# Designing a minibinder for an N-acetyltransferase

A protein surface that mixes charged and hydrophobic groups poses a chemical problem. A binder must strip water from it, and each polar group it buries needs a new partner in return. Our target, [ribosomal protein bS18]-alanine N-acetyltransferase from Bacilli, offers such a site, with carboxylates, basic groups and aromatic rings spread over helices, strands and loops.

Target sequence: MEIKSAECSKYSLTELSDLLFELLEATYVQSPWSEKYLMTDLEATTSHYLLAFERGRLIGMLAFSRLMDELEITNLAVHPEFQGQGIATKLLTELSAFPGQLFLEVRASNHAARHCYEKFGFKIYHTRKNYYDKPLEDALLMRKEQF

Starting binder, a helical protein of 94 residues: GILGVIIFLRVFKEKYPEYYKLYYSRIAGISPEIAKAVEELPESIYKEALSYSYEEIEDLVGAFASSLSDDERNLVNRILRLYKRLVEKDEKNQ

In silico complex, binder last:
């Protein structure tokens, strides 16, 4: 397995968008991002992507936004066939050197992701009622300080 | 409703214009209608909200967000998270 940034990949934005959307569709019951939303995020100057490959196949991704001393994880996905192998942890570990605050949101019912984030040192600091839909659900806002 | 979202985004523009500029292309690209409504919102409608607490802003945005598309909801929620952090930093500096 190899992790590399989207800037270092051989793919065009259109190719990246197609690959990433396919991964999102495979990972979620319903993709949290439309193809259009994904493309606007790929084009954003503050957005960054880490890509996990297994034998040339995209099997995981970590999307994040960086503004000054803050970093917000906006999406983390691992293909179902490759889940439970520590890939999400390896992707998160790429952010361990960032000197500042890390933030994310997660469905309150997503206990596997919450456990993973808590193990990585994230703590809940706020709850947003009725943040997610399909189904309607609260979001847990989590943060981690890194020095 | 959607008027609460327009008010929030205008408050964000007024209080944190440099951050609003970073998001403007995405707002306009996701919803030209929202972008136009934010730019054209009369001061008389949003001026009271300039003094709202974060909790009041969160309630304003969160009330029945079912009128937003998934893309609009994703973007507005991302901006609201940034807004919370910016307000918190301002409170710490007082």
């Amino acid at each position: 397995m190899e992790i590399k940034s989207a800037e270092c990949s051989k793919y065009s934005l259109t190719e990246l968008s197609d690959l990433l959307f396919e991964l999102l569709e495979a990972t979620y019951v319903q993709s949290p991002w439309s193809e259009k939303y994904l493309m606007t995020d790929l084009e954003a100057t503050t957005s960054h992507y880490l890509l996990a490959f297994e034998r040339g196949r995209l099997i995981g991704m970590l999307a994040f936004s960086r503004l000054m001393d803050e970093l917000e994880i906006t999406n983390l996905a691992v293909h179902p066939e490759f889940q439970g192998q520590g890939i999400a942890t390896k992707l998160l570990t790429e952010l361990s050197a960032f000197p500042g605050q890390l933030f994310l949101e997660v469905r309150a019912s997503n206990h596997a992701a919450r456990h993973c984030y808590e193990k990585f040192g994230f703590k809940i600091y706020h709850t947003r009622k009725n943040y997610y839909d399909k189904p309607l659900e609260d979001a847990l806002l989590m943060r981690k300080e890194q020095f | 409703g959607i008027l609460g979202v327009i008010i929030f985004l205008r408050v964000f523009k007024e209080k944190y214009p440099e951050y609003y500029k970073l998001y403007y292309s995405r707002i306009a690209g996701i919803s030209p209608e929202i972008a136009k409504a934010v730019e054209e919102l009369p001061e008389s409608i949003y001026k009271e909200a300039l003094s709202y607490s974060y909790e009041e802003i969160e309630d304003l945005v969160g009330a029945f967000a079912s009128s937003l598309s998934d893309d609009e909801r994703n973007l507005v929620n991302r901006i609201l998270r940034l807004y919370k952090r910016l307000v918190e930093k301002d409170e710490k500096n007082q």

All structures and binding outcomes here come from computer prediction, with nothing measured in the lab. Each step alters the working design, meaning the best binder so far. Changes always refer to binder residues.

## Step 1: I30->L, E58->L, N74->S

The binder's I30, in helix 2, and N74, in helix 6, both rest on target Y37, and N74 also hydrogen-bonds to the backbone of target P32. In binder helix 5, E58 hydrogen-bonds to target H126 and forms a salt bridge with R128.

Together, these changes are predicted to weaken binding greatly, and they are discarded. No reliable bound arrangement emerges. Leucine cannot replace a carboxylate's bonds, and serine may be too short to reach the target backbone, but any of the three changes could be responsible.

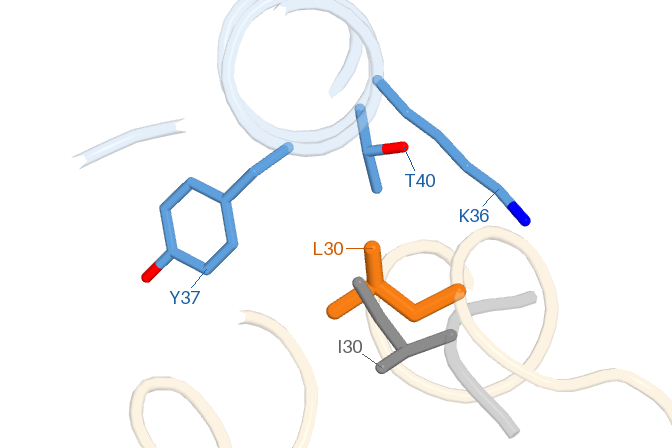
I30->L near target K36, Y37 and T40, with the old side chain gray, the new one orange and target residues blue. These views use one predicted model apiece and draw its polar contacts as dashes; only those that persist from model to model count as bonds in the text.

## Step 2: E58->R, N74->H

Two changes are made to the binder: E58->R reverses the charge facing target H126 and R128, and N74->H replaces the amide beside target P32 and Y37 with a ring.

The predicted outcome is a steep decline, with the binder's placement uncertain, so the starting design stays. Arginine would plausibly repel target R128, while histidine may not reproduce asparagine's hydrogen-bond geometry.

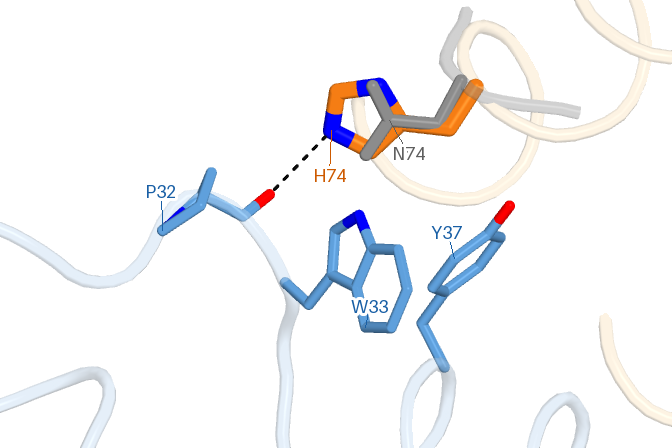
N74->H beside target P32, W33 and Y37.

## Step 3: I30->F, N77->Q, L80->Y

All three side chains grow. Binder I30 lies against target Y37. In helix 6, N77 hydrogen-bonds to target R128 and touches Y131, while the binder's L80 leans on that same arginine.

The complex bearing these changes is predicted to be far looser than with the working design, which is retained. F30 spreads over target K36, Y37 and T40, and Y80 still meets target R128. However, Q77 loses the bond to that arginine, and binder E58 loses its bond to target H126. Added bulk may disturb polar contacts worth more than the extra surface covered.

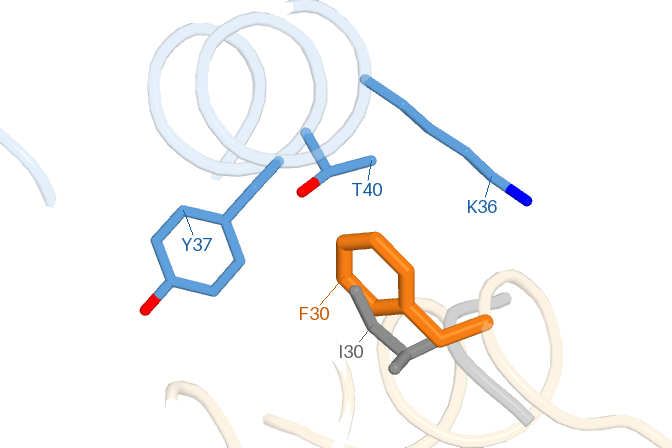
I30->F with target K36, Y37 and T40.

## Step 4: R26->Q, K89->E

Binder R26, in helix 2, pairs with target D41 and hydrogen-bonds to T40. Binder K89, late in helix 6, forms salt bridges with target D69 and E70.

These changes sharply weaken predicted binding and are dropped. The modelled complex is too uncertain to read, but placing glutamate next to two target carboxylates is a likely source of repulsion. The glutamine's share cannot be separated out.

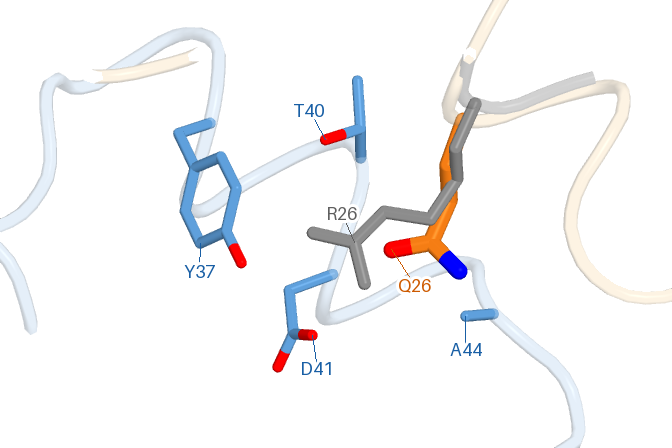
R26->Q near target Y37, T40, D41 and A44.

## Step 5: E58->D, K89->E

The binder receives E58->D, shortening the acid that reaches target H126 and R128, and K89->E, reversing the charge opposite target D69 and E70.

The computed outcome is a large decline, without a dependable structure, and neither change is kept. K89->E is common to this step and the previous one, which adds to the suspicion of repulsion. Aspartate may also fall short of its partners, since keeping a charge does not keep its position.

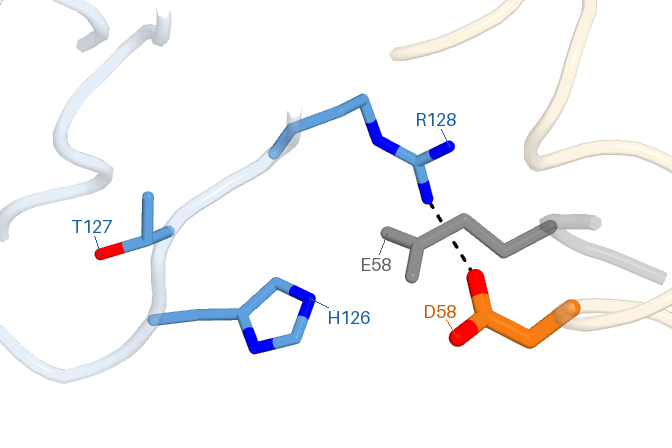
E58->D beside target H126, T127 and R128.

## Step 6: I30->L, R78->T, L80->M

Binder R78, in helix 6, forms a salt bridge with target D41 and a hydrogen bond with S65. The binder's I30 and L80 lie against target Y37 and R128, respectively.

With these changes, the modelled complex is likely looser than with the working design, so they are set aside. L30 contacts target K36 and Y37, but T78 only grazes target Y37, and M80 hardly reaches target R128. Losing the arginine's polar bonds is a plausible cost, alongside poorer packing at position 80.

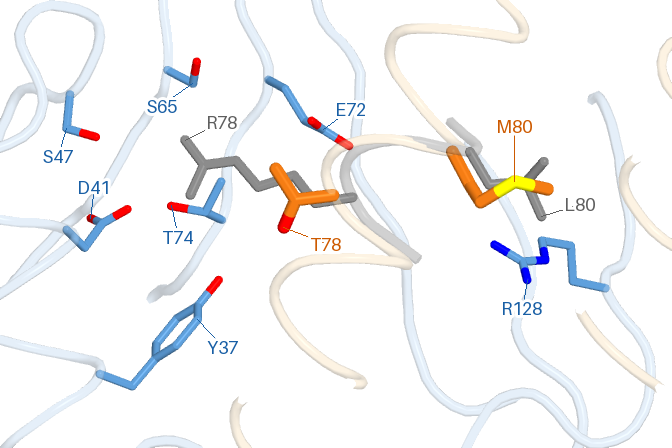
R78->T and L80->M among target residues including Y37, D41, S65 and R128.

## Step 7: R26->P, I30->M, L75->F

Binder R26 engages target T40 and D41. Nearby, target Y37 supports the binder's I30 and is just brushed by its L75, in helix 6.

This combination is expected to weaken binding severely and is rejected. No clear placement is found. Proline lacks the backbone NH that a helix uses for hydrogen bonding, so it may distort helix 2, and phenylalanine may crowd the region around the tyrosine.

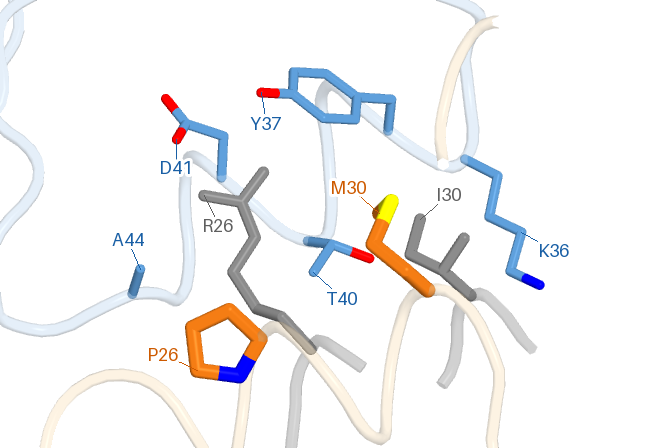
R26->P and I30->M facing target K36, Y37, T40, D41 and A44.

## Step 8: D71->L, R81->S

Two charges are removed from binder helix 6. D71 hydrogen-bonds to target S34 and touches Y37, while binder R81 forms salt bridges with target E72 and E105 and hydrogen-bonds to Y131.

The outcome is a major decline in predicted binding, and the working design stands. New contacts cannot be assigned with confidence. Leucine's side chain cannot hydrogen-bond, and serine lacks arginine's reach and charge, so both changes probably leave target groups without partners.

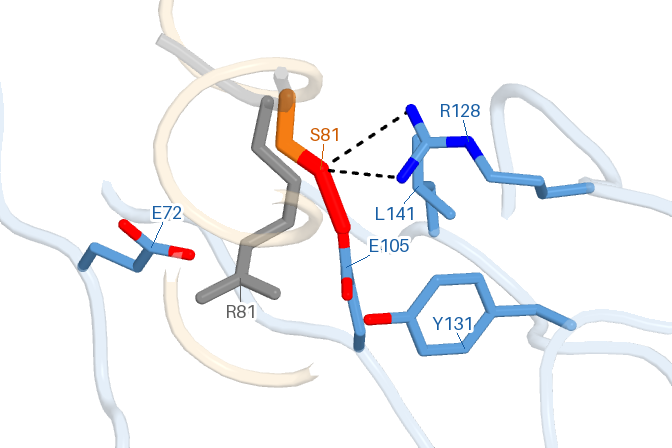
R81->S with target E72, E105, R128, Y131 and L141.

## Step 9: R26->K, L75->Y

R26->K preserves the positive charge beside target T40 and D41. L75->Y introduces a ring where leucine scarcely meets target Y37.

The resulting complex is predicted to be much looser than with the working design, and its geometry is unresolved. Both changes are dropped. Tyrosine may be too bulky at position 75, as phenylalanine may have been, although an effect of the lysine cannot be excluded.

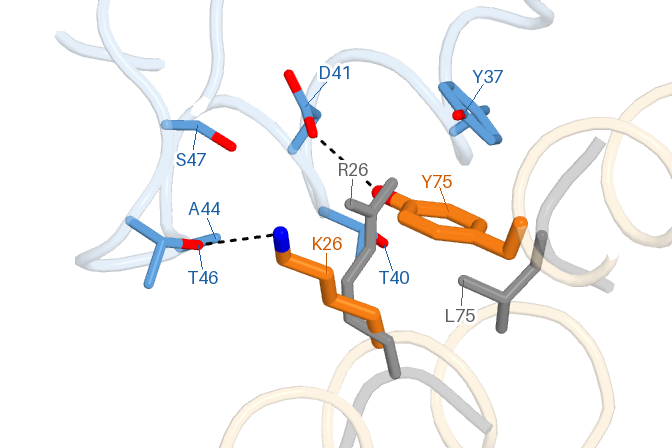
R26->K and L75->Y near target residues including Y37, T40 and D41.

## Step 10: L75->A, R81->H

L75->A trims a side chain at the edge of target Y37. R81->H replaces the arginine that engages target E72, E105 and Y131.

The pair weakens modelled binding and is not kept. A75 remains in marginal contact. H81 hydrogen-bonds to target E72 and Y125 and rests on L141, but the salt bridges are gone. Histidine is shorter and mostly neutral, so it probably compensates the acidic patch less well.

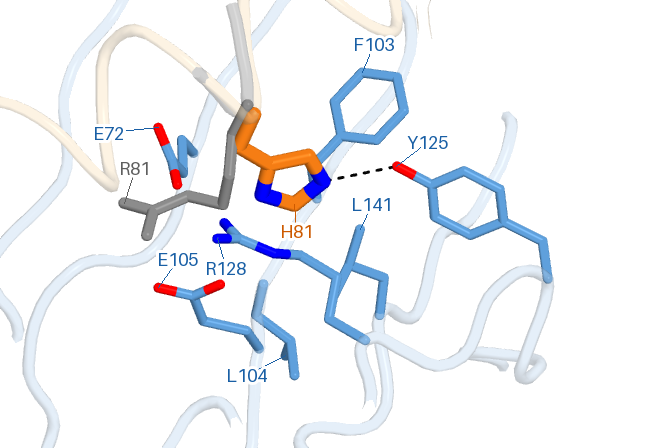
R81->H amid target residues including E72, E105, Y125 and L141.

## Step 11: R10->K, N77->S

Two changes are made: R10->K in helix 1, which has no steady partner on the target at that position, and N77->S, where asparagine bonds to target R128 and lies against Y131.

The predicted outcome is an improvement, and both enter the working design. K10 stays out of contact. S77 hydrogen-bonds to target E105, R128 and Y131, although binder R81 gives up its bond to that tyrosine. Binder Y19 gains contact with target M68, and binder L22 with target T46 and L67. A compact hydroxyl seems to suit this polar niche, making serine the likelier contributor, though it is not tested alone.

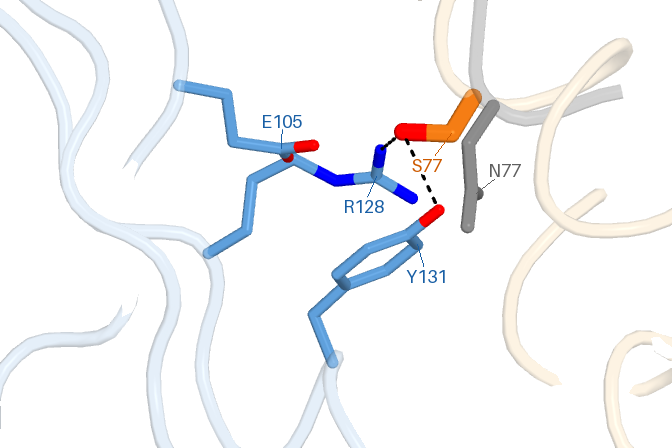
N77->S with target E105, R128 and Y131.

## Step 12: K21->Q, R26->M

Both positions lie in binder helix 2. K21 has no consistent contact. In the working design, R26 pairs with target D41, touches A44 and hydrogen-bonds to T46, S47 and S65.

The complex bearing these changes is predicted to be tighter, so both are carried forward. Q21 remains free, while M26 nestles against target Y37, T40, D41 and A44. A few contacts disappear, including that of binder Y19 with target M68.

Why might losing a salt bridge help? Burying a charge costs hydration, and binder R78 already pairs with target D41. Flexible, nonpolar methionine may cover this surface more cheaply, although Q21 could also contribute.

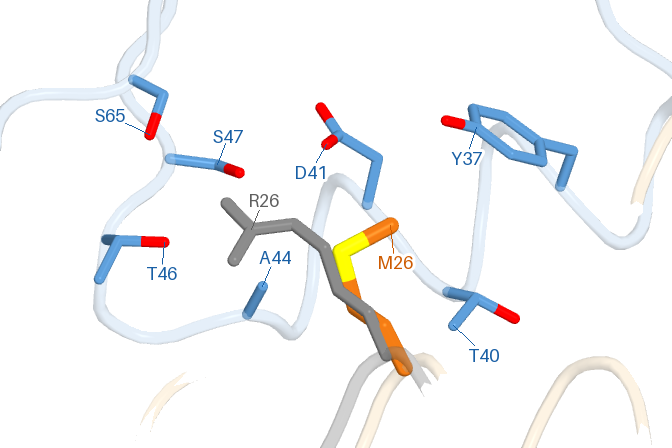
R26->M against target residues including Y37, T40, D41 and A44.

## Step 13: D71->V, S77->I

Branched hydrophobic side chains replace binder D71, which hydrogen-bonds to target S34 and touches Y37, and binder S77, which hydrogen-bonds to target Y131.

These changes greatly weaken computed binding and are discarded. V71 touches target Y37 and I77 meets target R128 and Y131, but neither keeps its hydrogen bonding. The binder shifts, and its N74 trades the backbone of target P32 for E105. The small polar side chains may help hold helix 6 in register.

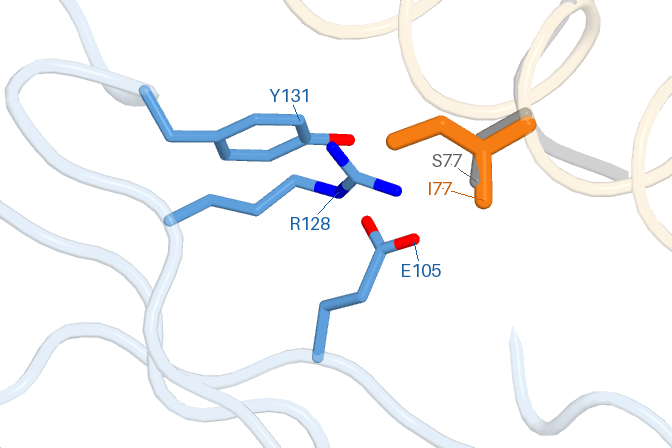
S77->I near target E105, R128 and Y131, with the old binder superimposed on the new pose.

## Step 14: D71->L, R81->M

The binder takes D71->L opposite target S34 and Y37, and R81->M where arginine pairs with target E72 and E105 and touches L141.

The expected outcome is a sharp decline, with no trustworthy arrangement, so the working design is unchanged. Unlike position 26, position 81 faces a pair of glutamates, which methionine would probably bury uncompensated. D71->L may add its own penalty.

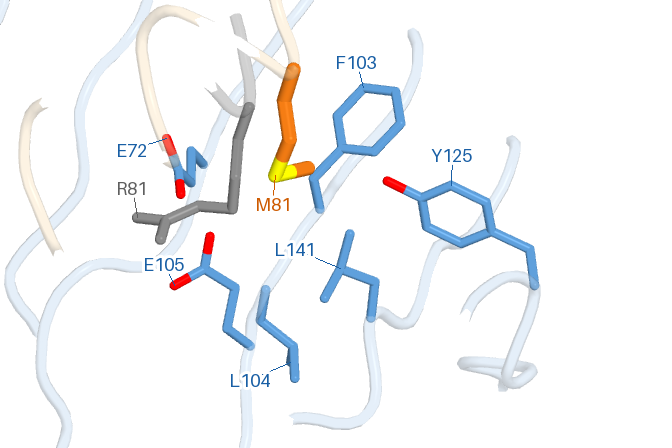
R81->M among target residues including E72, F103, E105 and L141.

## Step 15: D71->F, R78->I, L82->F

Along binder helix 6, D71 contacts target S34 and Y37, R78 pairs with target D41 and touches target T74, and L82 rests on target L67.

The complex with these changes is computed to be far looser than with the working design, and none is retained. Its contacts cannot be read reliably. With methionine now at position 26, removing R78 probably leaves target D41 without a countercharge, and the new rings may also be hard to accommodate.

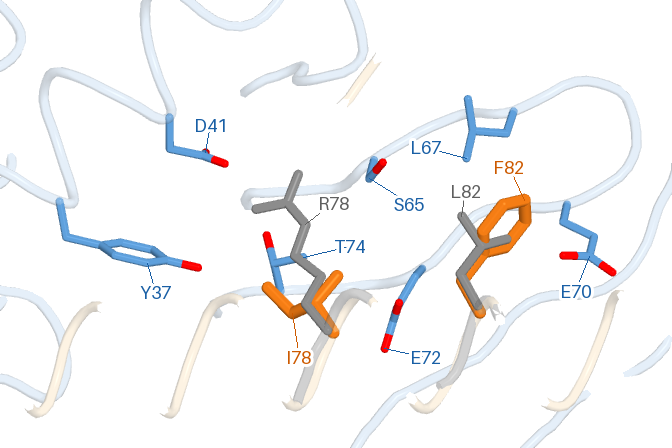
R78->I and L82->F near target D41, L67 and T74, with the variant superimposed on the earlier design's pose.

## Step 16: L22->Q, D71->F

Binder L22, in helix 2, lies against target T46, while binder D71 bonds to target S34 beside Y37.

The two changes are predicted to weaken binding greatly, leaving no well-defined complex, and are dropped. Glutamine may spoil a small nonpolar contact. Every hydrophobic replacement of D71 has also accompanied a large loss, suggesting that its hydrogen bond matters, though it never changes alone.

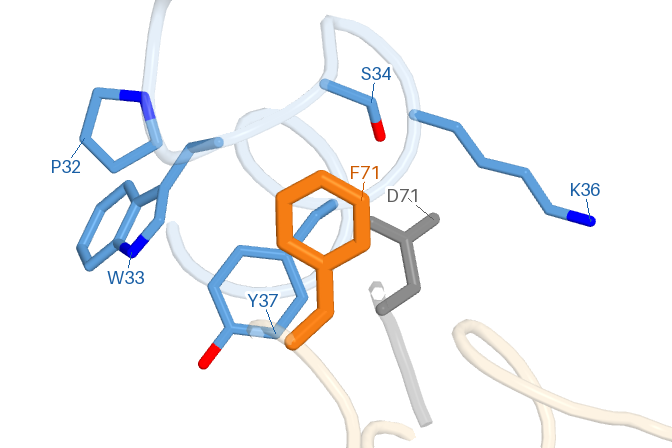
D71->F beside target P32, W33, S34, K36 and Y37.

## Step 17: I45->D, F64->D, K92->A

Three changes are made to the binder: I45->D in helix 4, F64->D in helix 5 and K92->A in helix 6. None of the old residues consistently touches the target.

The outcome for predicted binding is an improvement, and all three join the working design. The new residues make no steady contact either, though binder Y19 regains target M68. The contacts do not really explain this gain.

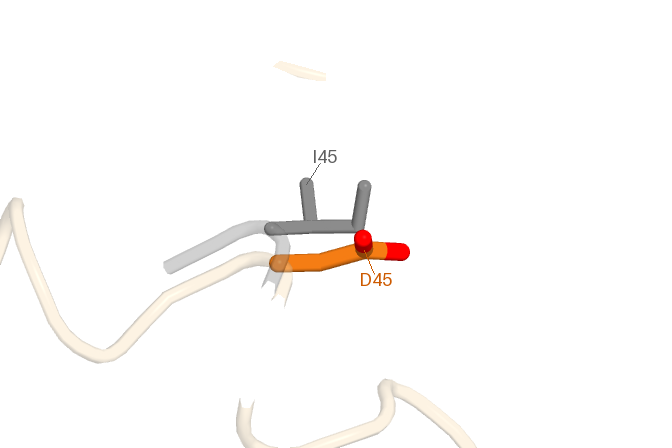
I45->D, with no target residue near enough to draw.

## Step 18: G29->E, L75->N

Binder G29, in helix 2, only skims target K36, and binder L75 makes similarly light contact with target Y37.

The modelled complex bearing these changes is likely looser than with the working design, so neither is adopted. E29 makes a backbone hydrogen bond to target K36 and touches T40, while N75 stays peripheral. Binder R78 gains a bond to target Y37, but binder Y19 loses target M68. These contacts offer no clear reason for the decline.

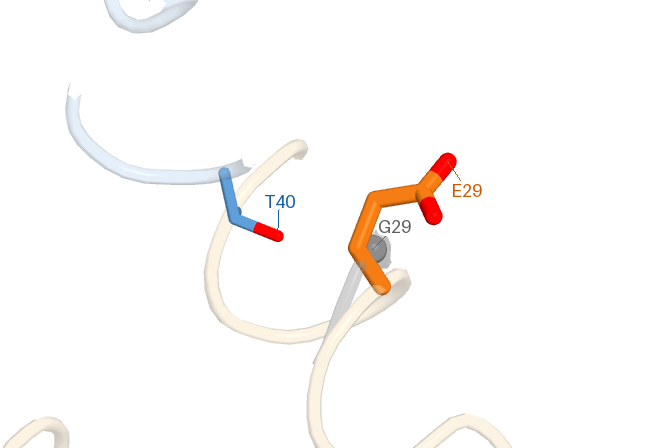
G29->E next to target T40.

## The resulting design

The best design is the one from step 17, and its predicted binding is far better than the starting binder's. It carries R10->K, K21->Q, R26->M, I45->D, F64->D, N77->S and K92->A.

Final sequence: GILGVIIFLKVFKEKYPEYYQLYYSMIAGISPEIAKAVEELPESDYKEALSYSYEEIEDLVGADASSLSDDERNLVSRILRLYKRLVEKDEANQ

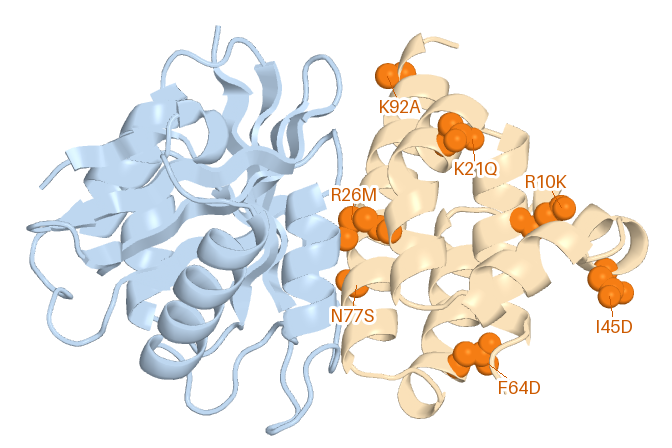
The whole final complex, with the target pale blue, the binder pale orange and side chains that differ from the start as orange spheres.

## What this target wants from a binder

The predictions favor a binder whose helix 6 presents long, positive side chains to the target's acids: R78 to target D41, R81 to target E72 and E105, R85 to target E70 and E72, and K89 to target D69 and E70. Around these, they favor polar groups of suitable length: D71 for target S34, N74 for the backbone of target P32, a small serine at 77 for target R128 and Y131, and E58 for target H126 and R128.

On helix 2, they favor nonpolar packing, with M26 and I30 covering target Y37 and T40. The binder's Y19, L22 and Y23, joined by L82 from helix 6, cover the region around target L67 and M68.

Because changes come in groups, advice on single positions remains an inference. The predictions argue against reversing the charge at binder positions 58 or 89, removing arginine at 78 or 81, placing hydrophobic residues at 71, adding bulk at 75 or 77, and putting proline at 26.